# Side-chain swaps in a nanobody against a DnaA domain

The target was a chromosomal replication initiator DnaA C-terminal domain-containing protein.

Target sequence: MITAKFRTPRQNLLKRKPLFVDQDIINNLVSKVSKACNIDAKLITKKGRYRPQVLARNMCFYILHVHYKQKAAQIAPYFHRDRTTVLHGINTFVNDVEVVPFYMEQYTEVRSKIKIPKLYSENY

Starting nanobody, numbered sequentially like the target: DVQLVESGGGLVQPGGSLRLSCAASESISGYFFLAWYRQGPGEQRELVAVIESDGSTNYADSVKGRFTISRDNAKNMVYLLMSNLRPEDTAVYYCNRLFRDPWGQGTQVTVSS

Modelled complex:
Amino acid sequence: MITAKFRTPRQNLLKRKPLFVDQDIINNLVSKVSKACNIDAKLITKKGRYRPQVLARNMCFYILHVHYKQKAAQIAPYFHRDRTTVLHGINTFVNDVEVVPFYMEQYTEVRSKIKIPKLYSENY
Amino acid sequence: DVQLVESGGGLVQPGGSLRLSCAASESISGYFFLAWYRQGPGEQRELVAVIESDGSTNYADSVKGRFTISRDNAKNMVYLLMSNLRPEDTAVYYCNRLFRDPWGQGTQVTVSS
């Protein structure tokens, strides 16, 4: 295995104290991603490798990690995945946004609609 | 491929400030995610700050409130303003596109009395 082909996502993730996030916050994010990506919200959390489903799910992983300050281990259970899958998904998302303009547009739309709970951020 | 060259490191006392610069060989306006990383002695490289194309920023907890990432697309520059520096901030600092290889040589920051 060529270990230098991809930076391992663990070494590249922000080391952050998690904000409080619950299933309602997850559902709200998934709904926004569902609308922006024009994909059924249930498909975002389901197992599967259908390209739009994977892209939307990875967007959720990135937003939860970077904007909501969640660790990959805390994200994974909400999506019935393991930590390693979340880490790889975040890395894939970043690549996809930079190489696929349509995906960049979808992310920009979601970003404009997410409201980060300032109270949670201020408590850390 | 774009070349990103870090500069502005040096020796500074605890509580001091430095501004790191990252000069790109090509336009960075198309790079949606830009970041600063650091690698301390005997440590793994860690991501410390991310800036997105609209100026949105995110930081590791260890540097939140003390470091500010910024970008100037017109000048093809990325910056890291570091304030209230601590000995544990001692590291080689790298600028890169988020989650991309290869890495530049970095710029050494040493915080010591």
């Amino acid at each position: 295995m060529i270990t230098a082909k991809f930076r391992t996502p663990r070494q590249n993730l922000l080391k952050r104290k998690p904000l409080f996030v619950d299933q309602d916050i997850i559902n709200n994010l998934v709904s926004k991603v569902s609308k922006a990506c024009n994909i059924d919200a249930k498909l975002i959390t389901k197992k599967g490798r259908y390209r739009p489903q994977v892209l939307a799910r990875n967007m959720c992983f990135y937003i939860l990690h970077v904007h909501y300050k969640q660790k990959a281990a805390q994200i994974a259970p909400y999506f019935h995945r393991d930590r390693t899958t979340v880490l790889h998904g975040i890395n894939t998302f970043v690549n996809d946004v930079e190489v696929v303009p349509f995906y960049m547009e979808q992310y920009t739309e979601v970003r404009s609609k997410i409201k980060i709970p300032k109270l949670y951020s201020e408590n850390y | 491929d774009v070349q990103l060259v870090e500069s502005g490191g040096g020796l500074v006392q605890p509580g001091g400030s430095l501004r790191l610069s990252c000069a790109a060989s090509e336009s960075i306006s198309g790079y949606f995610f830009l970041a600063w990383y650091r690698q301390g002695p005997g440590e793994q490289r860690e991501l410390v700050a991310v800036i997105e194309s609209d100026g949105s920023t995110n930081y590791a907890d260890s540097v939140k409130g003390r470091f500010t990432i910024s970008r100037d697309n017109a000048k093809n520059m990325v910056y890291l303003l570091m304030s209230n520096l601590r000995p544990e901030d001692t590291a080689v600092y790298y600028c890169n596109r988020l989650f991309r290889d290869p890495w530049g040589q970095g710029t050494q920051v040493t915080v010591s009395s």

All structures and binding effects described here came from computation rather than measurement.

## 1. Leu98→Ser and Asp101→Ser

On this prediction, the CDR3 swaps Leu98→Ser and Asp101→Ser made binding much weaker. Leu98 had rested against target Tyr62 and Val94, while Asp101 had no lasting contact. The mutant could not be placed reliably, perhaps because small, polar serine covered that hydrophobic patch poorly. The starting design remained the parent sequence, the best so far.

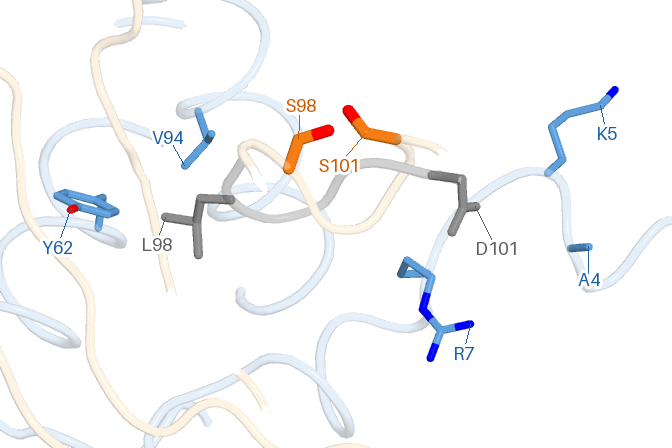
Leu98→Ser and Asp101→Ser on the parent's pose near target Tyr62 and Val94, with old side chains gray, new ones orange and target residues blue. Dashes in these pictures mark polar contacts in a single prediction; only those that persist from model to model count as bonds in the text.

## 2. Phe32→Gly and Leu98→Ile

According to the structural model, Phe32→Gly in CDR1 and Leu98→Ile in CDR3 increased binding. Gly32 gave up phenylalanine's packing against target Val97, Met104 and Tyr107 but kept the backbone hydrogen bond to Glu98. Ile98 retained target Tyr62 and Val94 and added Val66.

The nanobody shifted, bringing its framework residues Tyr37 and Leu47 to target His65 and Val66, respectively, while its Phe33 left target Glu98 for Met104. The new seating may have outweighed the lost ring, though neither swap was tested alone. This mutant became the parent sequence.

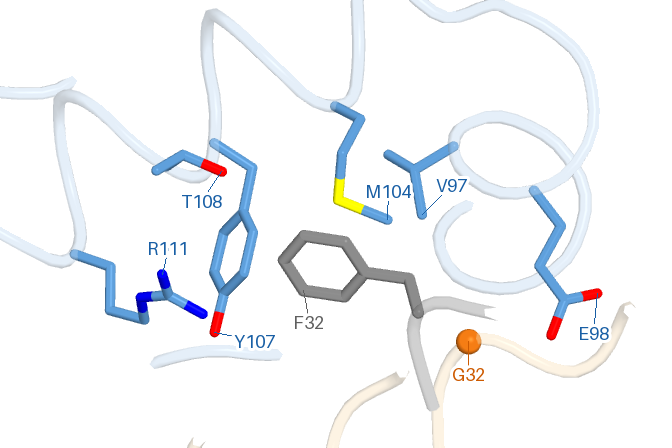
Phe32→Gly beside target Val97, Glu98, Met104 and Tyr107.

## 3. Gly30→Arg and Arg100→Ser

What Gly30→Arg in CDR1 and Arg100→Ser in CDR3 did was reduce predicted binding. Position 30 only grazed target Glu98 either way. Arg100 had hydrogen-bonded to target Asn95 and the Asn91 backbone, whereas serine, probably too short, merely brushed Asn91. The nanobody's Arg97 and Phe99 picked up bonds to those asparagines, but its Tyr37 lost the bond to target His65. The parent sequence was kept.

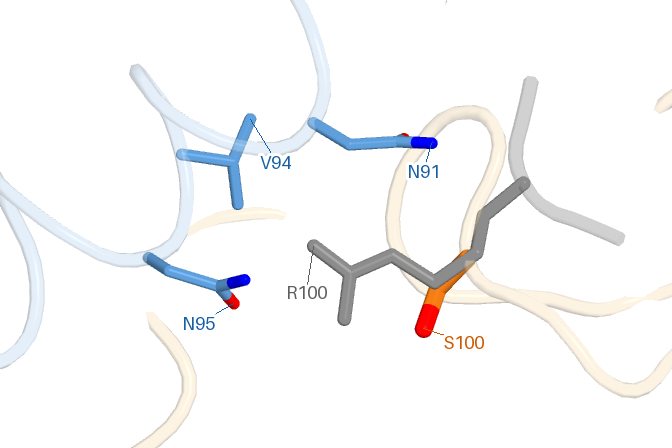
Arg100→Ser beside target Asn91, Val94 and Asn95.

## 4. Asp54→Trp and Phe99→Asp

The mutant with Asp54→Trp in CDR2 and Phe99→Asp in CDR3 was predicted to lose much of its affinity. Asp54 had formed a salt bridge with target Arg111, and Phe99 had lain against target Leu87. No dependable complex emerged. Either removing the first site's charge or placing one beside a leucine could have been responsible.

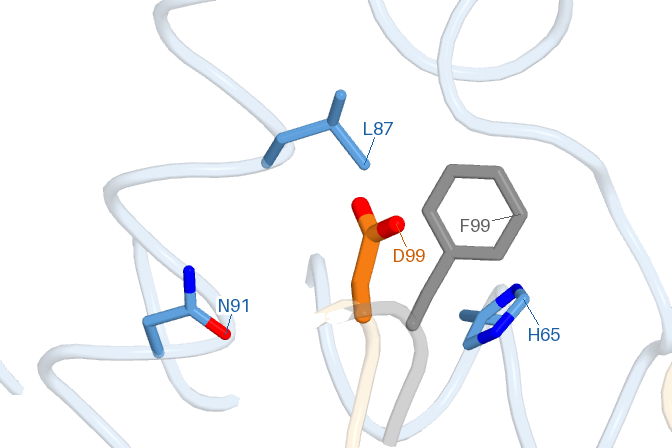
Phe99→Asp on the parent's pose, near target His65, Leu87 and Asn91.

## 5. Gly32→Trp and Phe99→Lys

By this prediction, Gly32→Trp and Phe99→Lys weakened binding greatly. The nanobody docked differently: Trp32 met target Met104, Tyr107 and Thr108 but lacked glycine's backbone bond to Glu98, and Lys99 lay against target Asn95 instead of Leu87. Position 32 had accommodated a ring before, so lysine's charge was as plausible a cause as tryptophan's bulk.

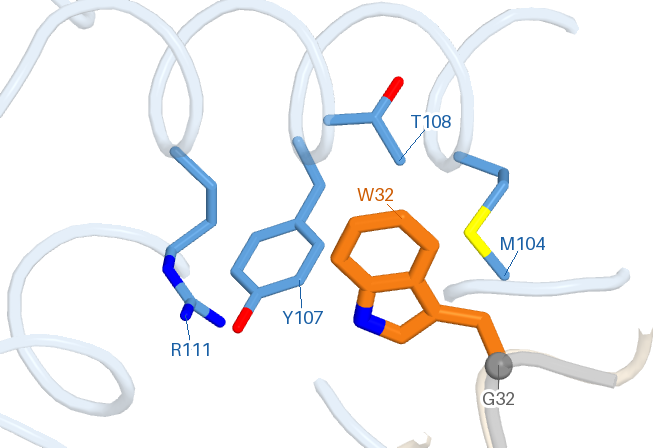
Gly32→Trp near target Met104, Tyr107 and Thr108, with the parent laid onto the new pose.

## 6. Gly32→Asn, Asp54→Tyr and Ile98→Asn

In the structural model, Gly32→Asn, Asp54→Tyr and Ile98→Asn sharply decreased binding. The original residues had supplied, respectively, the backbone bond to target Glu98, the salt bridge to Arg111, and packing against Tyr62, Val66 and Val94. The mutant's position was uncertain. Like serine earlier, a polar amide at 98 probably suited its hydrophobic surroundings poorly.

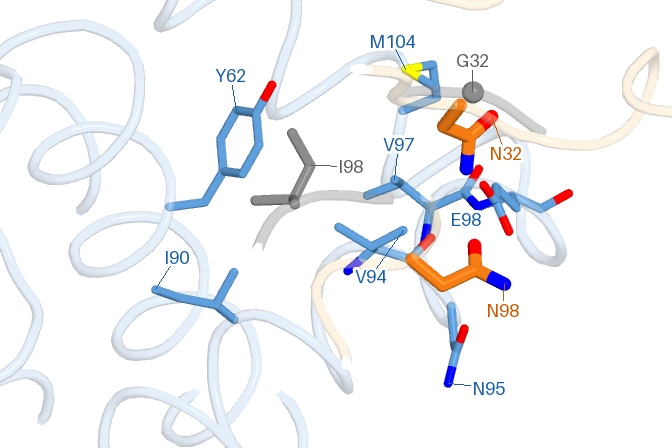
Ile98→Asn and Gly32→Asn on the parent's pose, near target Tyr62, Val94 and Glu98.

## 7. Val50→Trp and Ile98→Leu

The computed effect of Val50→Trp in CDR2 and Ile98→Leu was a large drop in binding. Val50 had touched target Val66; tryptophan also reached Leu14 and hydrogen-bonded to Tyr62. However, the nanobody shifted, and of isoleucine's target partners Leu98 retained only Val94.

The nanobody's Tyr37 and Asp54 lost their bonds to target His65 and Arg111, and its Lys64 approached the like-charged target Lys69. The large indole may have gained its contacts by displacing the rest of the interface.

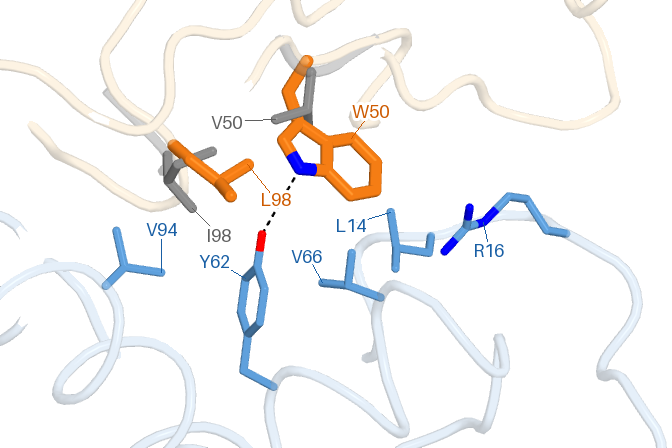
Ile98→Leu and Val50→Trp near target Leu14, Tyr62, Val66 and Val94, with the parent laid onto the new pose.

## 8. Val50→Arg, Phe99→Trp and Arg100→Tyr

The mutant combining Val50→Arg, Phe99→Trp and Arg100→Tyr lost a great deal of predicted affinity. Val50 and Phe99 had covered target Val66 and Leu87, and Arg100 had bonded to target Asn91 and Asn95. The model found no convincing placement. Crowding at the hydrophobic sites and loss of arginine's hydrogen-bond donors were both possible reasons.

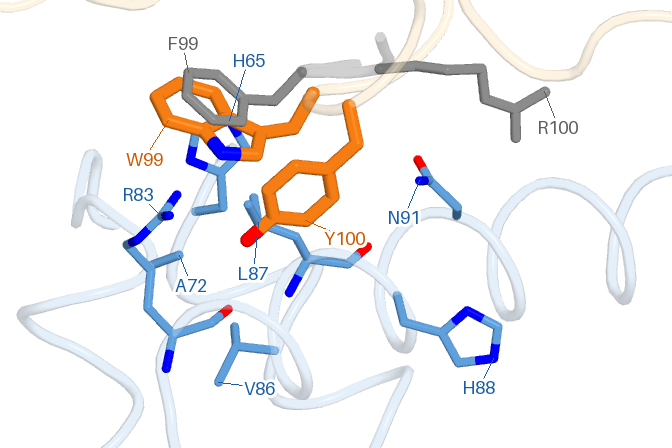
Arg100→Tyr and Phe99→Trp on the parent's pose, near target His65, Leu87 and Asn91.

## 9. Ser53→Gly, Asn58→Thr and Phe99→Leu

On this prediction, Ser53→Gly and Asn58→Thr in CDR2, with Phe99→Leu in CDR3, made binding much stronger. Leu99 kept phenylalanine's contact with target Leu87 and added His65, which the nanobody's Leu47 now also reached. Flexible leucine may have fitted there better than a rigid ring.

Elsewhere, contacts thinned. Gly53 lost serine's faint touch on target Met104, Thr58 lacked asparagine's hydrogen bonds to target His67 and Lys69, and the nanobody's Phe33 left target Met104 and Tyr107. The contacts thus explained the gain only partly, and no single swap could be credited. This mutant became the parent sequence.

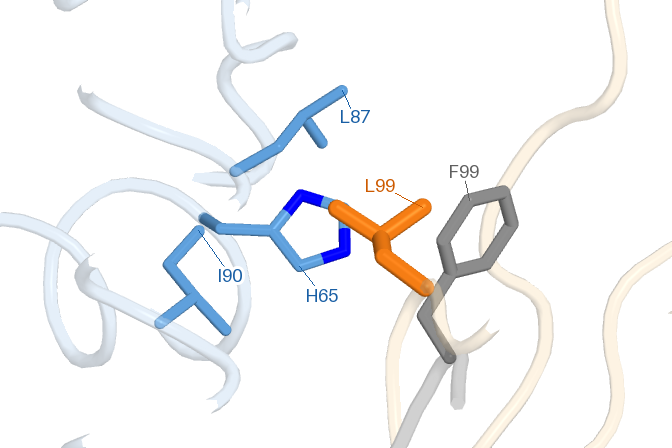
Phe99→Leu beside target His65, Leu87 and Ile90.

## 10. Gly30→Arg and Glu52→Leu

According to the model, Gly30→Arg and Glu52→Leu greatly decreased binding. Gly30 had scarcely met target Glu98, but Glu52 in CDR2 had hydrogen-bonded to target Tyr62 and Tyr107 and paired with Arg111. Leucine's side chain could make none of those bonds, a likely reason the mutant had no well-defined binding position.

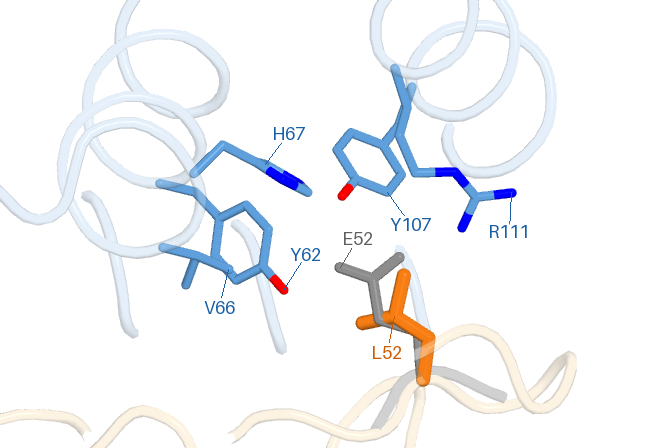
Glu52→Leu on the parent's pose, near target Tyr62, Tyr107 and Arg111.

## 11. Gly30→His, Asp54→Tyr and Thr58→Leu

What Gly30→His, Asp54→Tyr and Thr58→Leu did was cut predicted binding sharply. The nanobody shifted, none of the new residues held a steady contact, and its Leu47 left target His65. Gly30 and Thr58 had only skimmed the target, so the loss of Asp54's salt bridge to target Arg111 was the likeliest explanation.

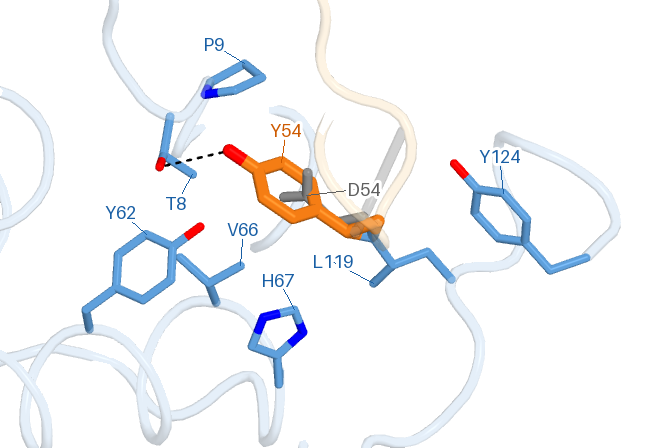
Asp54→Tyr with target Tyr62, Val66, His67 and Tyr124, the parent laid onto the new pose.

## 12. Asp54→Tyr and Arg100→Lys

The mutant with Asp54→Tyr and Arg100→Lys was expected to lose much of the parent's affinity. Tyr54 traded the salt bridge to target Arg111 for packing against Met104. Lys100 preserved the positive charge but only brushed target Asn91 and Asn95, suggesting that bonding to them needed arginine's broad guanidinium group.

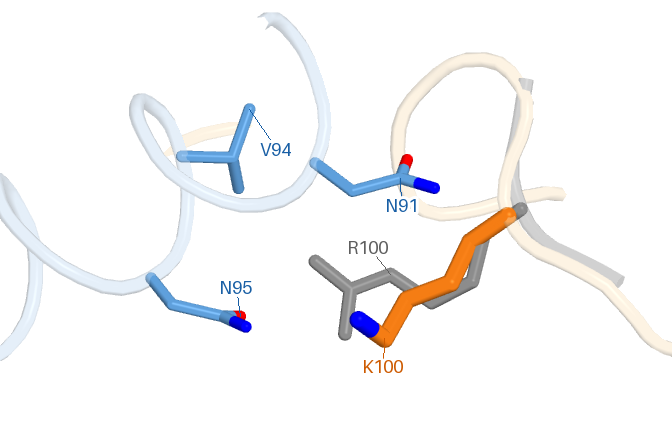
Arg100→Lys beside target Asn91, Val94 and Asn95.

## 13. Tyr31→Pro, Arg97→Phe and Ile98→Trp

By this prediction, Tyr31→Pro in CDR1, with Arg97→Phe and Ile98→Trp in CDR3, made binding far weaker. Tyr31 had lightly touched target Glu98, Arg97 had formed a salt bridge with it, and Ile98 had nestled among target Tyr62, Val66 and Val94. The mutant could not be docked with confidence. Lost charge, excess bulk or proline's backbone constraint could each have contributed.

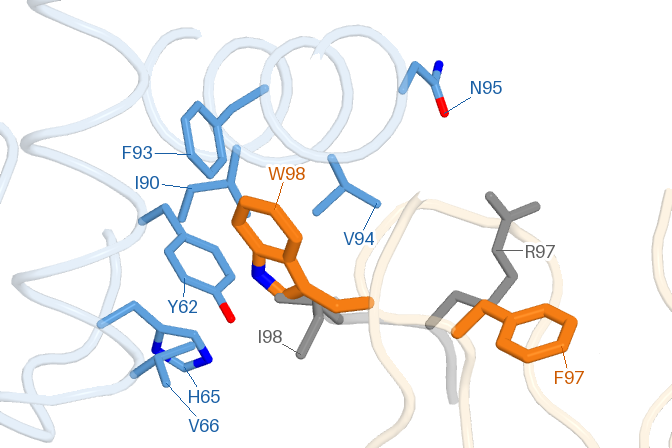
Ile98→Trp and Arg97→Phe on the parent's pose, near target Tyr62, Val66 and Val94.

## 14. Glu52→His and Ser56→Leu

In the structural model, the CDR2 swaps Glu52→His and Ser56→Leu decreased binding severely. Ser56 had made only glancing contact with target Arg111, whereas Glu52 had linked it with target Tyr62 and Tyr107. No reliable arrangement resulted. Histidine, although able to hydrogen-bond, lacked the negative charge this site seemed to favor.

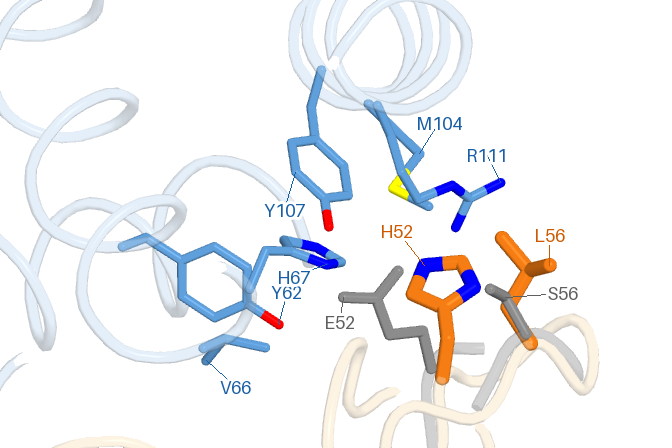
Glu52→His and Ser56→Leu on the parent's pose, near target Tyr62, Tyr107 and Arg111.

## 15. Gly30→Glu and Arg100→Lys

The computed effect of Gly30→Glu and Arg100→Lys was a steep fall in binding. The mutant's placement was unresolved. Glutamate may have been repelled by target Glu98, which Gly30 had bordered, and lysine may again have failed to replace arginine's bonds to target Asn91 and Asn95.

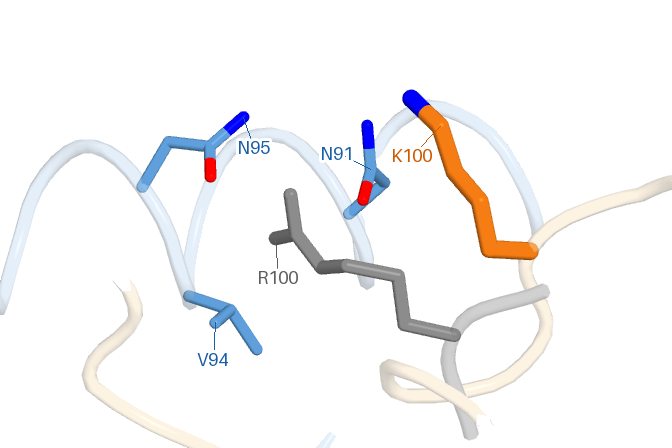
Arg100→Lys near target Asn91, Val94 and Asn95.

## 16. Phe33→Lys and Leu99→Ile

The mutant with Phe33→Lys in CDR1 and Leu99→Ile lost much of its predicted affinity. Phe33 had covered target Tyr62, Val94 and Val97, and Leu99 had touched target His65 and Leu87. No trustworthy complex emerged. Putting a charge on Phe33's hydrophobic patch seemed the greater disturbance, though isoleucine's different branching could also have mattered.

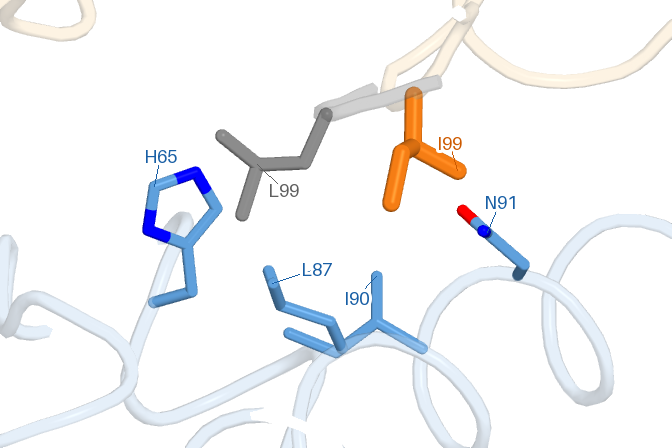
Leu99→Ile on the parent's pose, near target His65, Leu87 and Ile90.

## The final design and what the target favored

Mutant 9 was the best overall, with a confidently modelled interface and predicted binding far stronger than at the start. It carried Phe32→Gly, Ser53→Gly, Asn58→Thr, Leu98→Ile and Phe99→Leu.

Final sequence: DVQLVESGGGLVQPGGSLRLSCAASESISGYGFLAWYRQGPGEQRELVAVIEGDGSTTYADSVKGRFTISRDNAKNMVYLLMSNLRPEDTAVYYCNRILRDPWGQGTQVTVSS

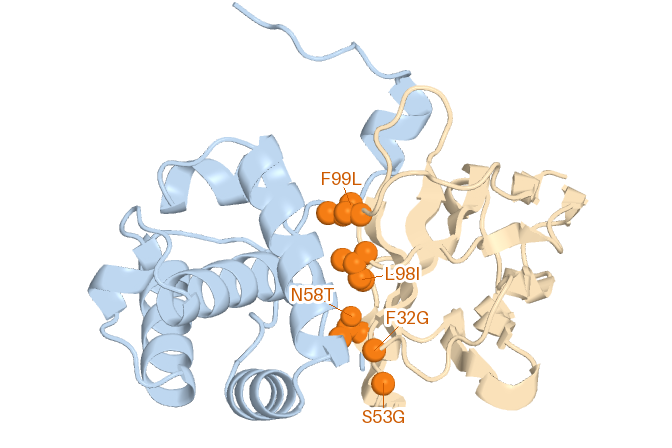
The final complex, with the target pale blue, the nanobody pale orange and the changed side chains as orange spheres.

Because swaps always came in groups, the preferences of individual positions remained inferences. The predictions favored a hydrophobic center: nanobody Phe33 and Ile98 over target Tyr62 and Val94, compact Val50 on target Val66, and Leu99 against target His65 and Leu87. Framework Tyr37 and Leu47 supported this center at target His65.

Around it, they favored matched polar groups. The nanobody's acidic Glu52 and Asp54 faced target Arg111, with Glu52 also bonding to Tyr62 and Tyr107. Its Arg97 paired with target Glu98, and its Arg100 bonded to target Asn91 and Asn95. Gly32 and Tyr59 reached target Glu98 and Lys69, respectively, through backbone alone.

The predictions argued against polar or charged side chains at nanobody positions 33, 50, 98 and 99, tryptophan at 32, 50, 98 or 99, loss of either acid at 52 or 54, and replacement of Arg97 or Arg100, even by lysine at 100.